Client: How does a nanobody grip a protein surface that offers exposed strand backbone, greasy side chains and acidic groups side by side? My target is a fibronectin type-III domain-containing protein from Phaeodactylum tricornutum.

Target sequence: MSVPKAPTLNFIEASETTIVVEFDPSSDAGVSYILQWKDHSQPWSAASTKTIRASSGKTKAEAEPLEPGTTYCVRLMVRDASGQDGEPSPQLVLDTEQVGCTPKADKACCILL

Starting nanobody: EVQLQASGGGLVQAGGSLRLSCAASGSSNLSHNGAWYRQSPGKERELVAKSYGGSTEEADSVKGRFTISNDAAKNTVDLQMNSLKPEDTAVYYCNAYLLRYLPDVIYIRRVWGQGTQVTVSS

The predicted pose of the binder on its target:
């Protein structure tokens, strides 16, 4: 039996300290969903992790706490009941918001490039 | 470079309506996830409405009066503002996310539009 492929993460929103994503859980019984995130400059071996309890439909997950104005990579892993890990989801790469950013008439405060 | 253009602002009487539109320039992979913010003089920017993953949220101060929507034909994120009040007078700003799909990675970049003035007279 092969481990289910991790569902693709749908991006929902980012704040200064959080990134919120969503996925559709697989139908397989006994699997665990593991959200992983890291600073873009770090290897995946140093990533933070969080086990996500799946709901009966679309499931939200949050990467937190994060540093403001920082580039993060976020992905999902599936672990089956026997403890085997499957192929991770495609990773999301994005910045958290910068602290105190407010748009003004004479300049752009929040520049996301 | 992709830029957002906000339009549809203007002067309107209390009780009136306006529709703001936020469009990406050029042929861009604009996410239909976006938001509208506003800022009155001397106040901090506040979220007015956002649209993410087919869901919407509106600030309590505008709930029931403002509706955010996506227009796929025009590639825009729109804000329909009804029952306008003088307190709604502000500069309105939109943002959206650009998505760039590559094998095994999705880059997500937030982009902002320039402000459009809305003035509600009594």
């Amino acid at each position: 039996m092969s481990v289910p492929k991790a569902p693709t993460l749908n991006f929902i929103e980012a704040s200064e300290t959080t990134i919120v994503v969503e996925f559709d859980p697989s139908s397989d019984a006994g699997v665990s969903y593991i959200l992983q995130w890291k600073d873009h400059s770090q290897p995946w071996s140093a990533a933070s992790t969080k086990t996500i309890r799946a709901s009966s439909g679309k499931t939200k997950a949050e990467a937190e706490p994060l540093e403001p104005g920082t580039t993060y990579c976020v992905r999902l892993m599936v672990r089956d009941a026997s403890g085997q890990d499957g192929e991770p989801s495609p990773q999301l790469v994005l910045d958290t918001e910068q602290v105190g950013c407010t748009p003004k008439a004479d300049k752009a405060c929040c520049i996301l490039l | 470079e992709v830029q957002l253009q906000a339009s549809g602002g203007g002067l309107v009487q209390a009780g009136g309506s306006l529709r703001l539109s936020c469009a990406a320039s050029g042929s861009s992979n604009l996410s239909h996830n976006g938001a509208w913010y506003r800022q009155s003089p001397g106040k901090e920017r506040e979220l007015v409405a956002k649209s993410y993953g087919g869901s919407t949220e509106e600030a309590d101060s505008v709930k029931g009066r403002f509706t955010i929507s996506n227009d796929a034909a025009k590639n825009t994120v729109d804000l329909q503002m009804n029952s306008l009040k003088p307190e709604d007078t502000a500069v309105y700003y939109c943002n959206a996310y650009l998505l760039r799909y590559l094998p095994d990675v999705i880059y997500i970049r937030r982009v902002w539009g320039q402000g459009t003035q809305v003035t509600v007279s009594s």

Consultant: Backbone needs hydrogen-bond partners, greasy groups need cover, and acids suit positive or polar neighbours. Every structure and outcome here is predicted, with no measurement behind it. Numbering is sequential along each chain, not by an antibody scheme.

In the starting model, the binder's CDR3 loop runs along the target's strand from Gln91 to Leu94, pairing backbone to backbone. CDR1 and CDR2 meet the target's Phe11, Ile12 and Glu13. Each candidate carries mutations in the binder and is compared with the running best, initially the starting design.

Client: Take D104F. Asp104 makes a backbone-to-backbone hydrogen bond with the target's Gln91.

Consultant: Computed binding is about the same, so the starting design stays. Phe104 makes the same bond, which probably explains why such a different side chain matters so little.

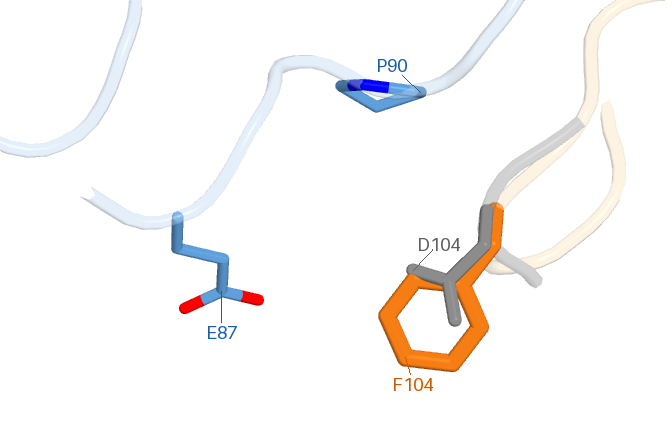
D104F near the target's Glu87 and Pro90, with the old side chain gray, the new one orange and target residues blue. Each close-up shows one of several predicted models, with close polar atoms joined by dashes; a bond that most other predictions lack is treated as absent in the text.

Client: What about Y52Q? Tyr52, in CDR2, rests against the target's Ile12.

Consultant: There is no real change in computed binding. Gln52 leans on the target's Glu13 instead. The binder also loses Asn33's hydrogen bond to the Phe11 backbone and Lys50's salt bridge with Glu13, so neither seems essential.

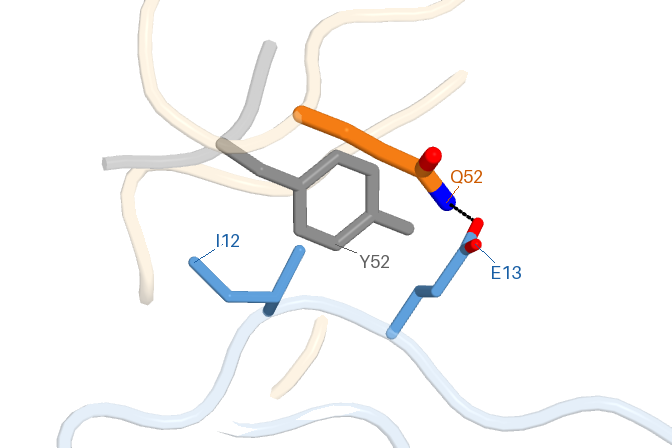
Y52Q with the target's Ile12 and Glu13.

Client: And N33H+Y52D+G53F+R109Q? Asn33 bonds to the target's Phe11 backbone and Tyr52 touches its Ile12, while Gly53 and Arg109 have no regular partners.

Consultant: This candidate is expected to bind about as well as the running best. The binder shifts: His33 only grazes the target's Ile12, Phe53 packs against it, and Gln109 stays free. Asp52 lies near the like-charged Glu13. Gains and losses may cancel, though the mutations cannot be separated.

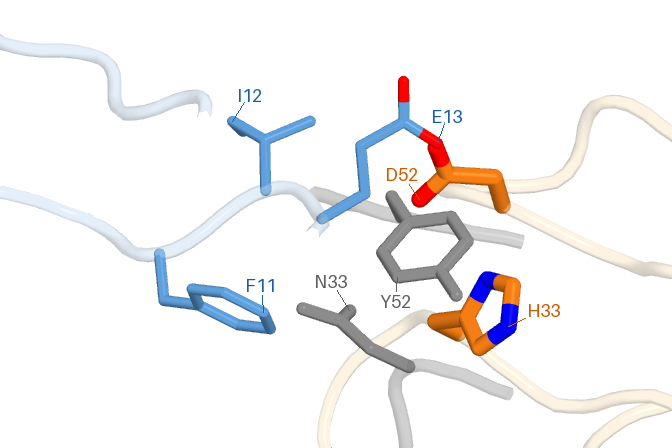
Y52D and N33H with the target's Phe11, Ile12 and Glu13.

Client: Suppose only Arg109 changes, as R109L. It has no steady contact with the target.

Consultant: Computed binding holds level. The pose moves, but Leu109 finds no lasting partner either, suggesting that this side chain contributes little to the interface.

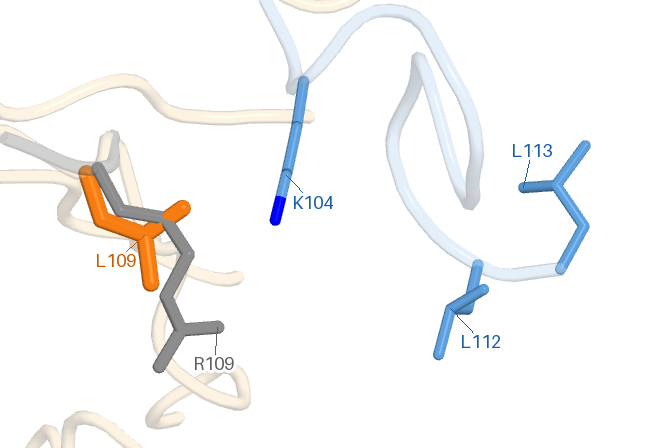
R109L with the target's Lys104, Leu112 and Leu113.

Client: How does R110K fare? Arg110 lies against the target's Glu97 and forms a salt bridge with it.

Consultant: Computed binding goes up, and this becomes the running best. Lys110 keeps both the packing and the salt bridge. Its smaller charged group may fit the acid better, but the contacts do not explain the gain.

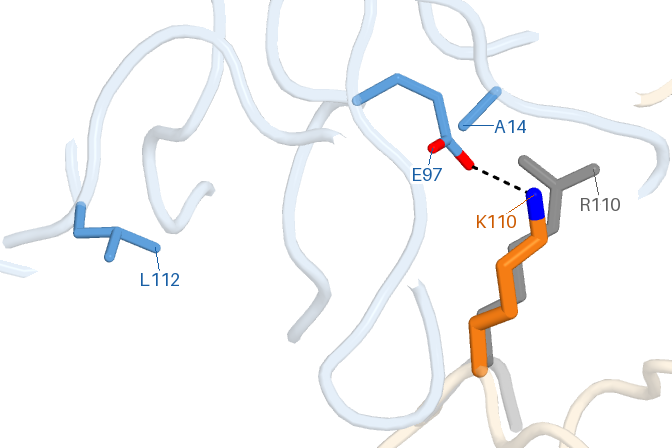
R110K with the target's Ala14, Glu97 and Leu112.

Client: Consider N33L+Y97R+V105L+I108L. In the running best, Asn33 touches the target's Phe11 and bonds to the backbone there and at Ile12. Tyr97 touches Phe11 and hydrogen-bonds to Glu97. Val105 covers the target's Gln91 and Val93; Ile108 covers Phe11, Leu92 and Leu94 and pairs with the Val93 backbone.

Consultant: It is expected to be a much weaker binder and is dropped. Leu33 still touches the target's Phe11 but loses both hydrogen bonds. Arg97 keeps Phe11 too, bonds to the target's Asp95 backbone and forms a salt bridge with Glu97. Leu105 and Leu108 retain their partners, but the pose shifts and the binder's Tyr52 leaves Glu13, where it now rests in the running best. No single mutation can be blamed, though an added salt bridge evidently guarantees nothing.

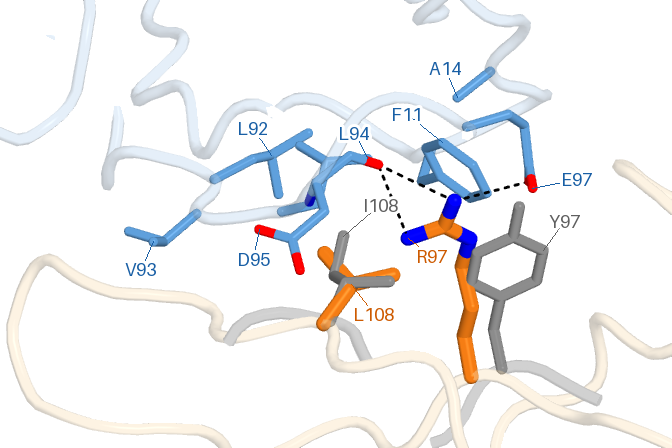
I108L and Y97R with target residues including Phe11, Leu94, Asp95 and Glu97.

Client: What of I106Y+Y107L+I108L+K110R? Ile106 touches the target's Leu92 and pairs with the backbone of Gln91 and Val93. Tyr107 rests on Val93, Ile108 covers Phe11, Leu92 and Leu94, and Lys110 holds Glu97.

Consultant: Computed binding goes down. In a shifted pose, Tyr106 additionally reaches the target's Thr8 and Pro90, while Leu108 loses Leu92. Leu107 and Arg110 keep their partners, and the backbone pairing survives. Undoing R110K plausibly costs something, and poorer packing at 108 may add to it.

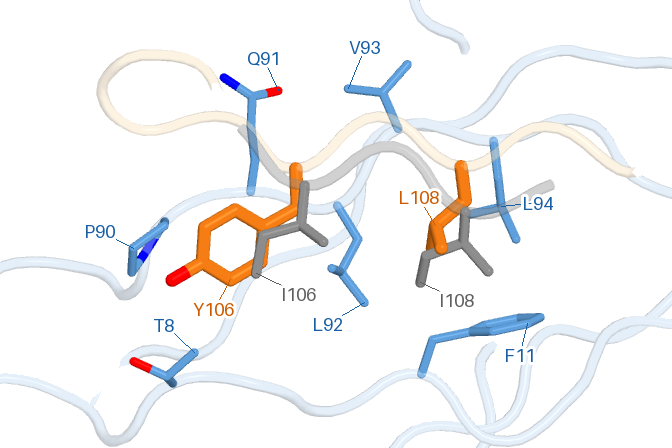
I106Y and I108L with target residues including Thr8, Phe11, Pro90 and Leu92.

Client: Try D104N, which removes the charge from the residue bonded to the target's Gln91 backbone.

Consultant: Computed binding hardly moves. Asn104 preserves that bond, so the charge appears dispensable.

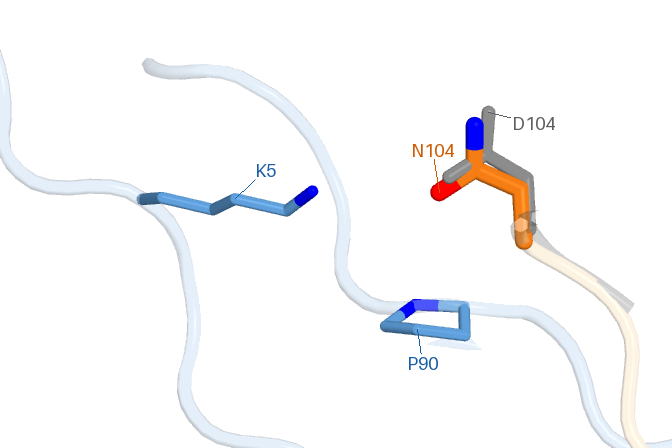
D104N with the target's Lys5 and Pro90.

Client: And Y52V, with Tyr52 lying against the target's Glu13?

Consultant: It is expected to be neither a stronger nor a weaker binder, and is not kept. Val52 just brushes the target's Ile12. The aromatic ring apparently adds little.

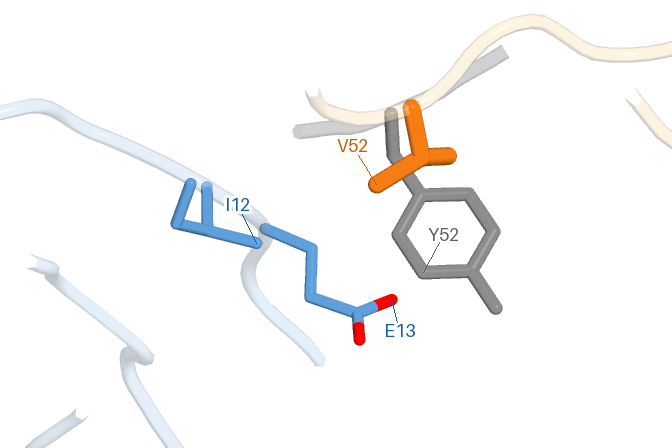
Y52V with the target's Ile12 and Glu13.

Client: What does S55I do? Ser55, in CDR2, makes no consistent contact.

Consultant: It leaves computed binding much as it is. Ile55 does not engage the target either, so its extra hydrophobic surface presumably has nothing to cover.

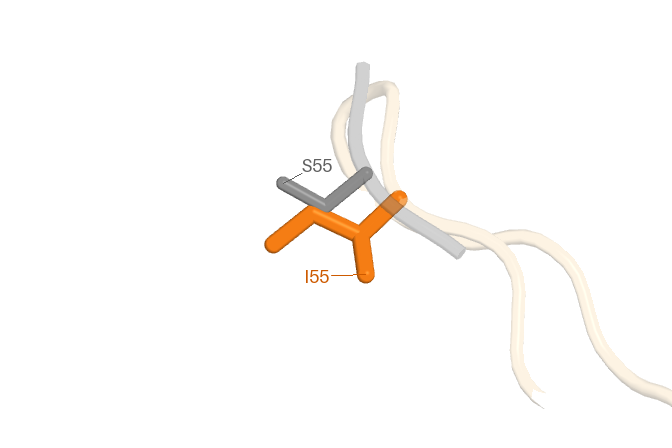
S55I, with no target residue near enough to show.

Client: How about Y107M? Tyr107 sits on the target's Val93.

Consultant: The two are about even in computed binding. Met107 also sits on Val93, suggesting that a flexible nonpolar chain covers it as well as a ring does.

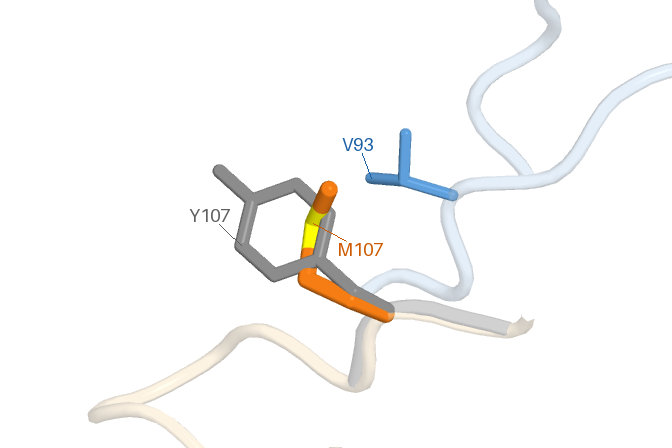
Y107M with the target's Val93.

Client: Then N33Q. Asn33 touches the target's Phe11 and bonds to the backbone of Phe11 and Ile12.

Consultant: Computed binding is essentially unchanged. The longer Gln33 keeps the Phe11 bond and packs against both residues, perhaps offsetting the bond it loses to Ile12.

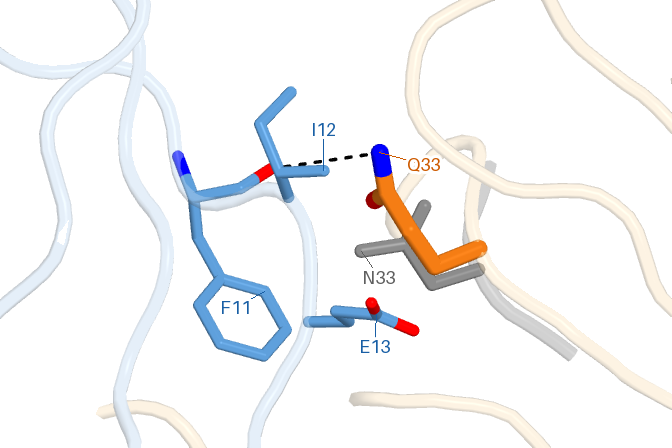
N33Q with the target's Phe11, Ile12 and Glu13.

Client: What happens with I108Q? Ile108 covers the target's Phe11, Leu92 and Leu94, and pairs with the Val93 backbone.

Consultant: This candidate is expected to be a weaker binder, so it is set aside. Gln108 keeps the backbone bond and Phe11 but loses both target leucines. A polar amide is probably a poor cover for this greasy patch, and here a single mutation isolates the effect.

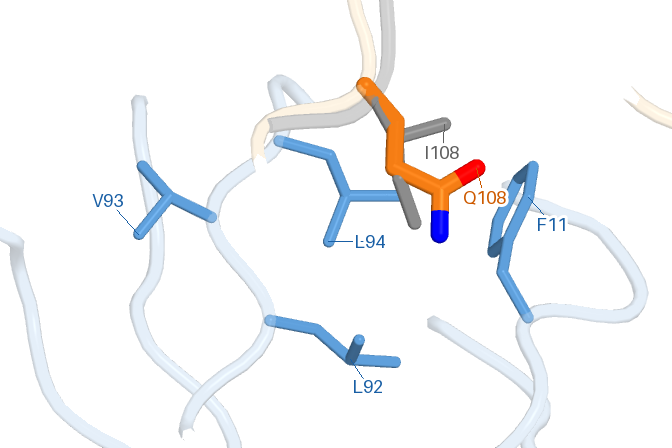
I108Q with the target's Phe11, Leu92, Val93 and Leu94.

Client: Now G53R+D104Y+I106M+Y107F. Gly53 skims the target's Ile12, Asp104 and Ile106 pair with its strand, Ile106 also touches Leu92, and Tyr107 covers Val93.

Consultant: Down goes computed binding, and the running best stands. Arg53 packs against the target's Asn10 and Ile12, while Tyr104, Met106 and Phe107 reproduce the old contacts. These leave the loss unexplained. Isoleucine favors strand geometry, so replacing Ile106 could matter, but that is only an inference.

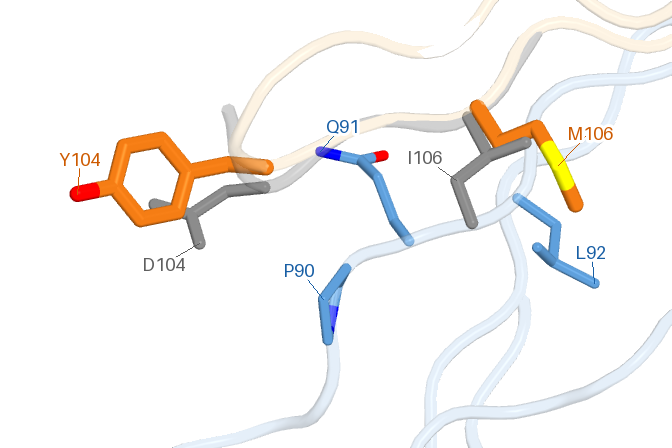
I106M and D104Y with the target's Pro90, Gln91 and Leu92.

Client: And G34M+Y52V+L102E+V105T? Gly34 and Leu102 have no steady partners, Tyr52 touches the target's Glu13, and Val105 covers its Gln91 and Val93.

Consultant: The result is expected to be a stronger binder, and all four mutations enter the running best. The pose shifts, with Val52 against the target's Ile12 and Glu13; Met34 and Glu102 make no stable contact. Thr105 keeps valine's packing and adds a hydrogen bond to Gln91. A hydroxyl on the same branched shape is a plausible advantage, but it is not isolated. Since Y52V alone is neutral, any benefit from it would depend on the others.

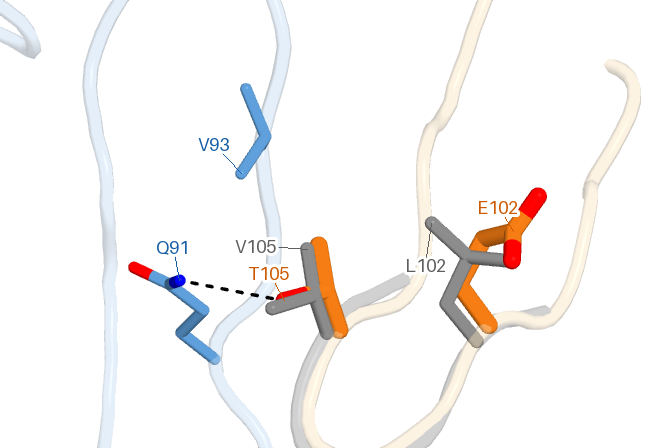
V105T and L102E with the target's Gln91 and Val93.

Client: What about D104Y by itself? Asp104 still bonds to the target's Gln91 backbone.

Consultant: Computed binding stays about where it is. Tyr104 maintains the bond despite a shift in pose. Like phenylalanine and asparagine, it suggests that this position works through its backbone.

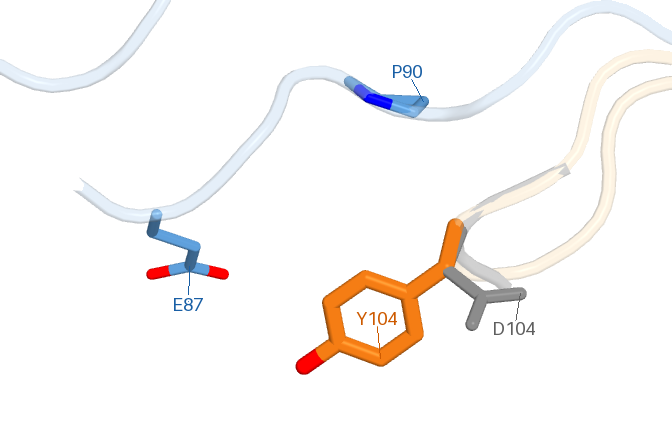
D104Y with the target's Glu87 and Pro90.

Client: And T105W? Thr105 hydrogen-bonds to the target's Gln91 and packs against it and Val93.

Consultant: With tryptophan, computed binding goes down. Trp105 touches both residues but loses the hydrogen bond. The pose shifts, and the binder's Val52 comes off the target's Ile12. Both bulk and the missing hydroxyl may contribute.

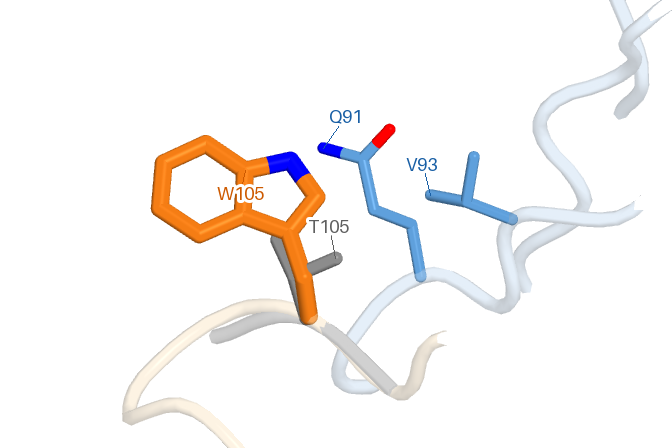
T105W with the target's Gln91 and Val93.

Client: Take L30I. Leu30, in CDR1, has no persistent contact with the target.

Consultant: Computed binding goes up, making this the running best. Ile30 has no such contact either, but the binder's Asn33 gains packing against the target's Phe11. The effect may be indirect, through the shape of the loop.

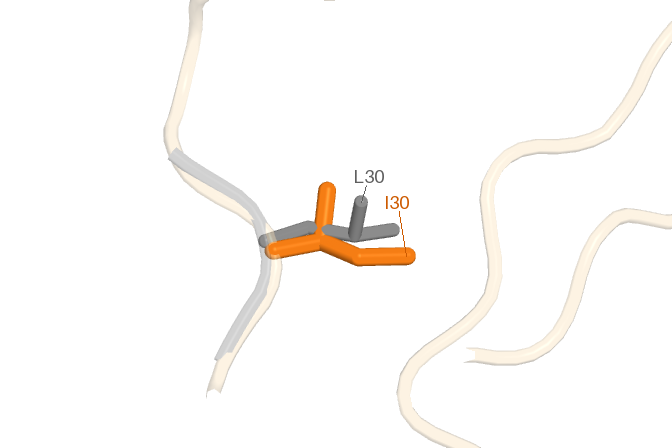
L30I, with no target residue within drawing distance.

Client: How about N33S+D104G+T105V+Y107S? Asn33 touches the target's Phe11 and bonds to the Ile12 backbone. Asp104 pairs with Gln91, Thr105 bonds to Gln91 and covers it and Val93, and Tyr107 also covers Val93.

Consultant: A weaker binder is expected, so none of these is kept. Ser33 and Gly104 preserve their hydrogen bonds, but Ser33 loses the target's Phe11. Val105 keeps its packing without the bond to Gln91, Ser107 scarcely reaches Val93, and the binder's Val52 leaves Ile12. Several small losses probably add up.

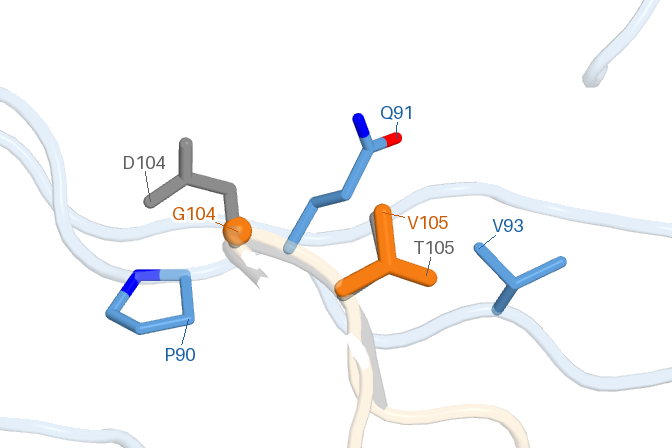
T105V and D104G with the target's Pro90, Gln91 and Val93.

Client: Which design comes out best overall?

Consultant: The one carrying L30I+G34M+Y52V+L102E+V105T+R110K. It is expected to be a much stronger binder than the start, and its interface is predicted with confidence.

Final sequence: EVQLQASGGGLVQAGGSLRLSCAASGSSNISHNMAWYRQSPGKERELVAKSVGGSTEEADSVKGRFTISNDAAKNTVDLQMNSLKPEDTAVYYCNAYLLRYEPDTIYIRKVWGQGTQVTVSS

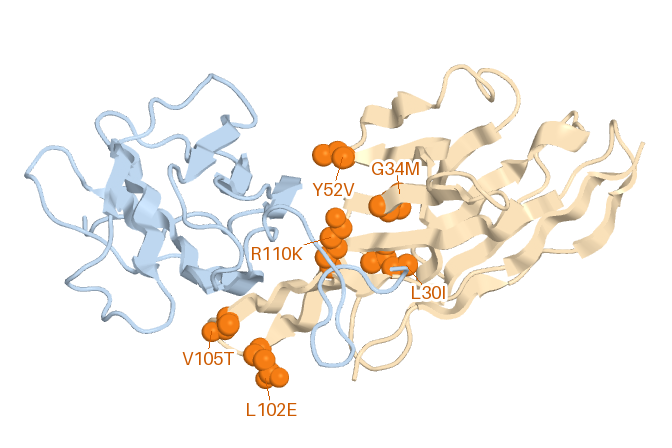
The whole final complex, with the target pale blue, the binder pale orange and side chains that differ from the start as orange spheres.

Client: So what does this target want from a binder?

Consultant: The predictions favor a CDR3 strand whose positions 104, 106 and 108 pair with the backbone of the target's Gln91 and Val93. On that strand they favor hydrophobic Ile108 over the target's Phe11, Leu92 and Leu94, Ile106 against Leu92, small hydroxyl-bearing Thr105 at Gln91, and tyrosine or methionine at 107 over Val93. Lysine at 110 is preferred to arginine opposite the target's Glu97.

Alongside, the best model has the binder's Tyr97 reaching Phe11 and Glu97, an amide at 33 bonding to the target's backbone, and Ile30 perhaps shaping CDR1. Binder positions 52, 55, 104 and 109 tolerate the single mutations tried.

The predictions argue against a polar amide at 108, a bulky ring at 105 and, less certainly, replacing Ile106 or shrinking several contact side chains at once. Extra contacts alone do not ensure stronger predicted binding.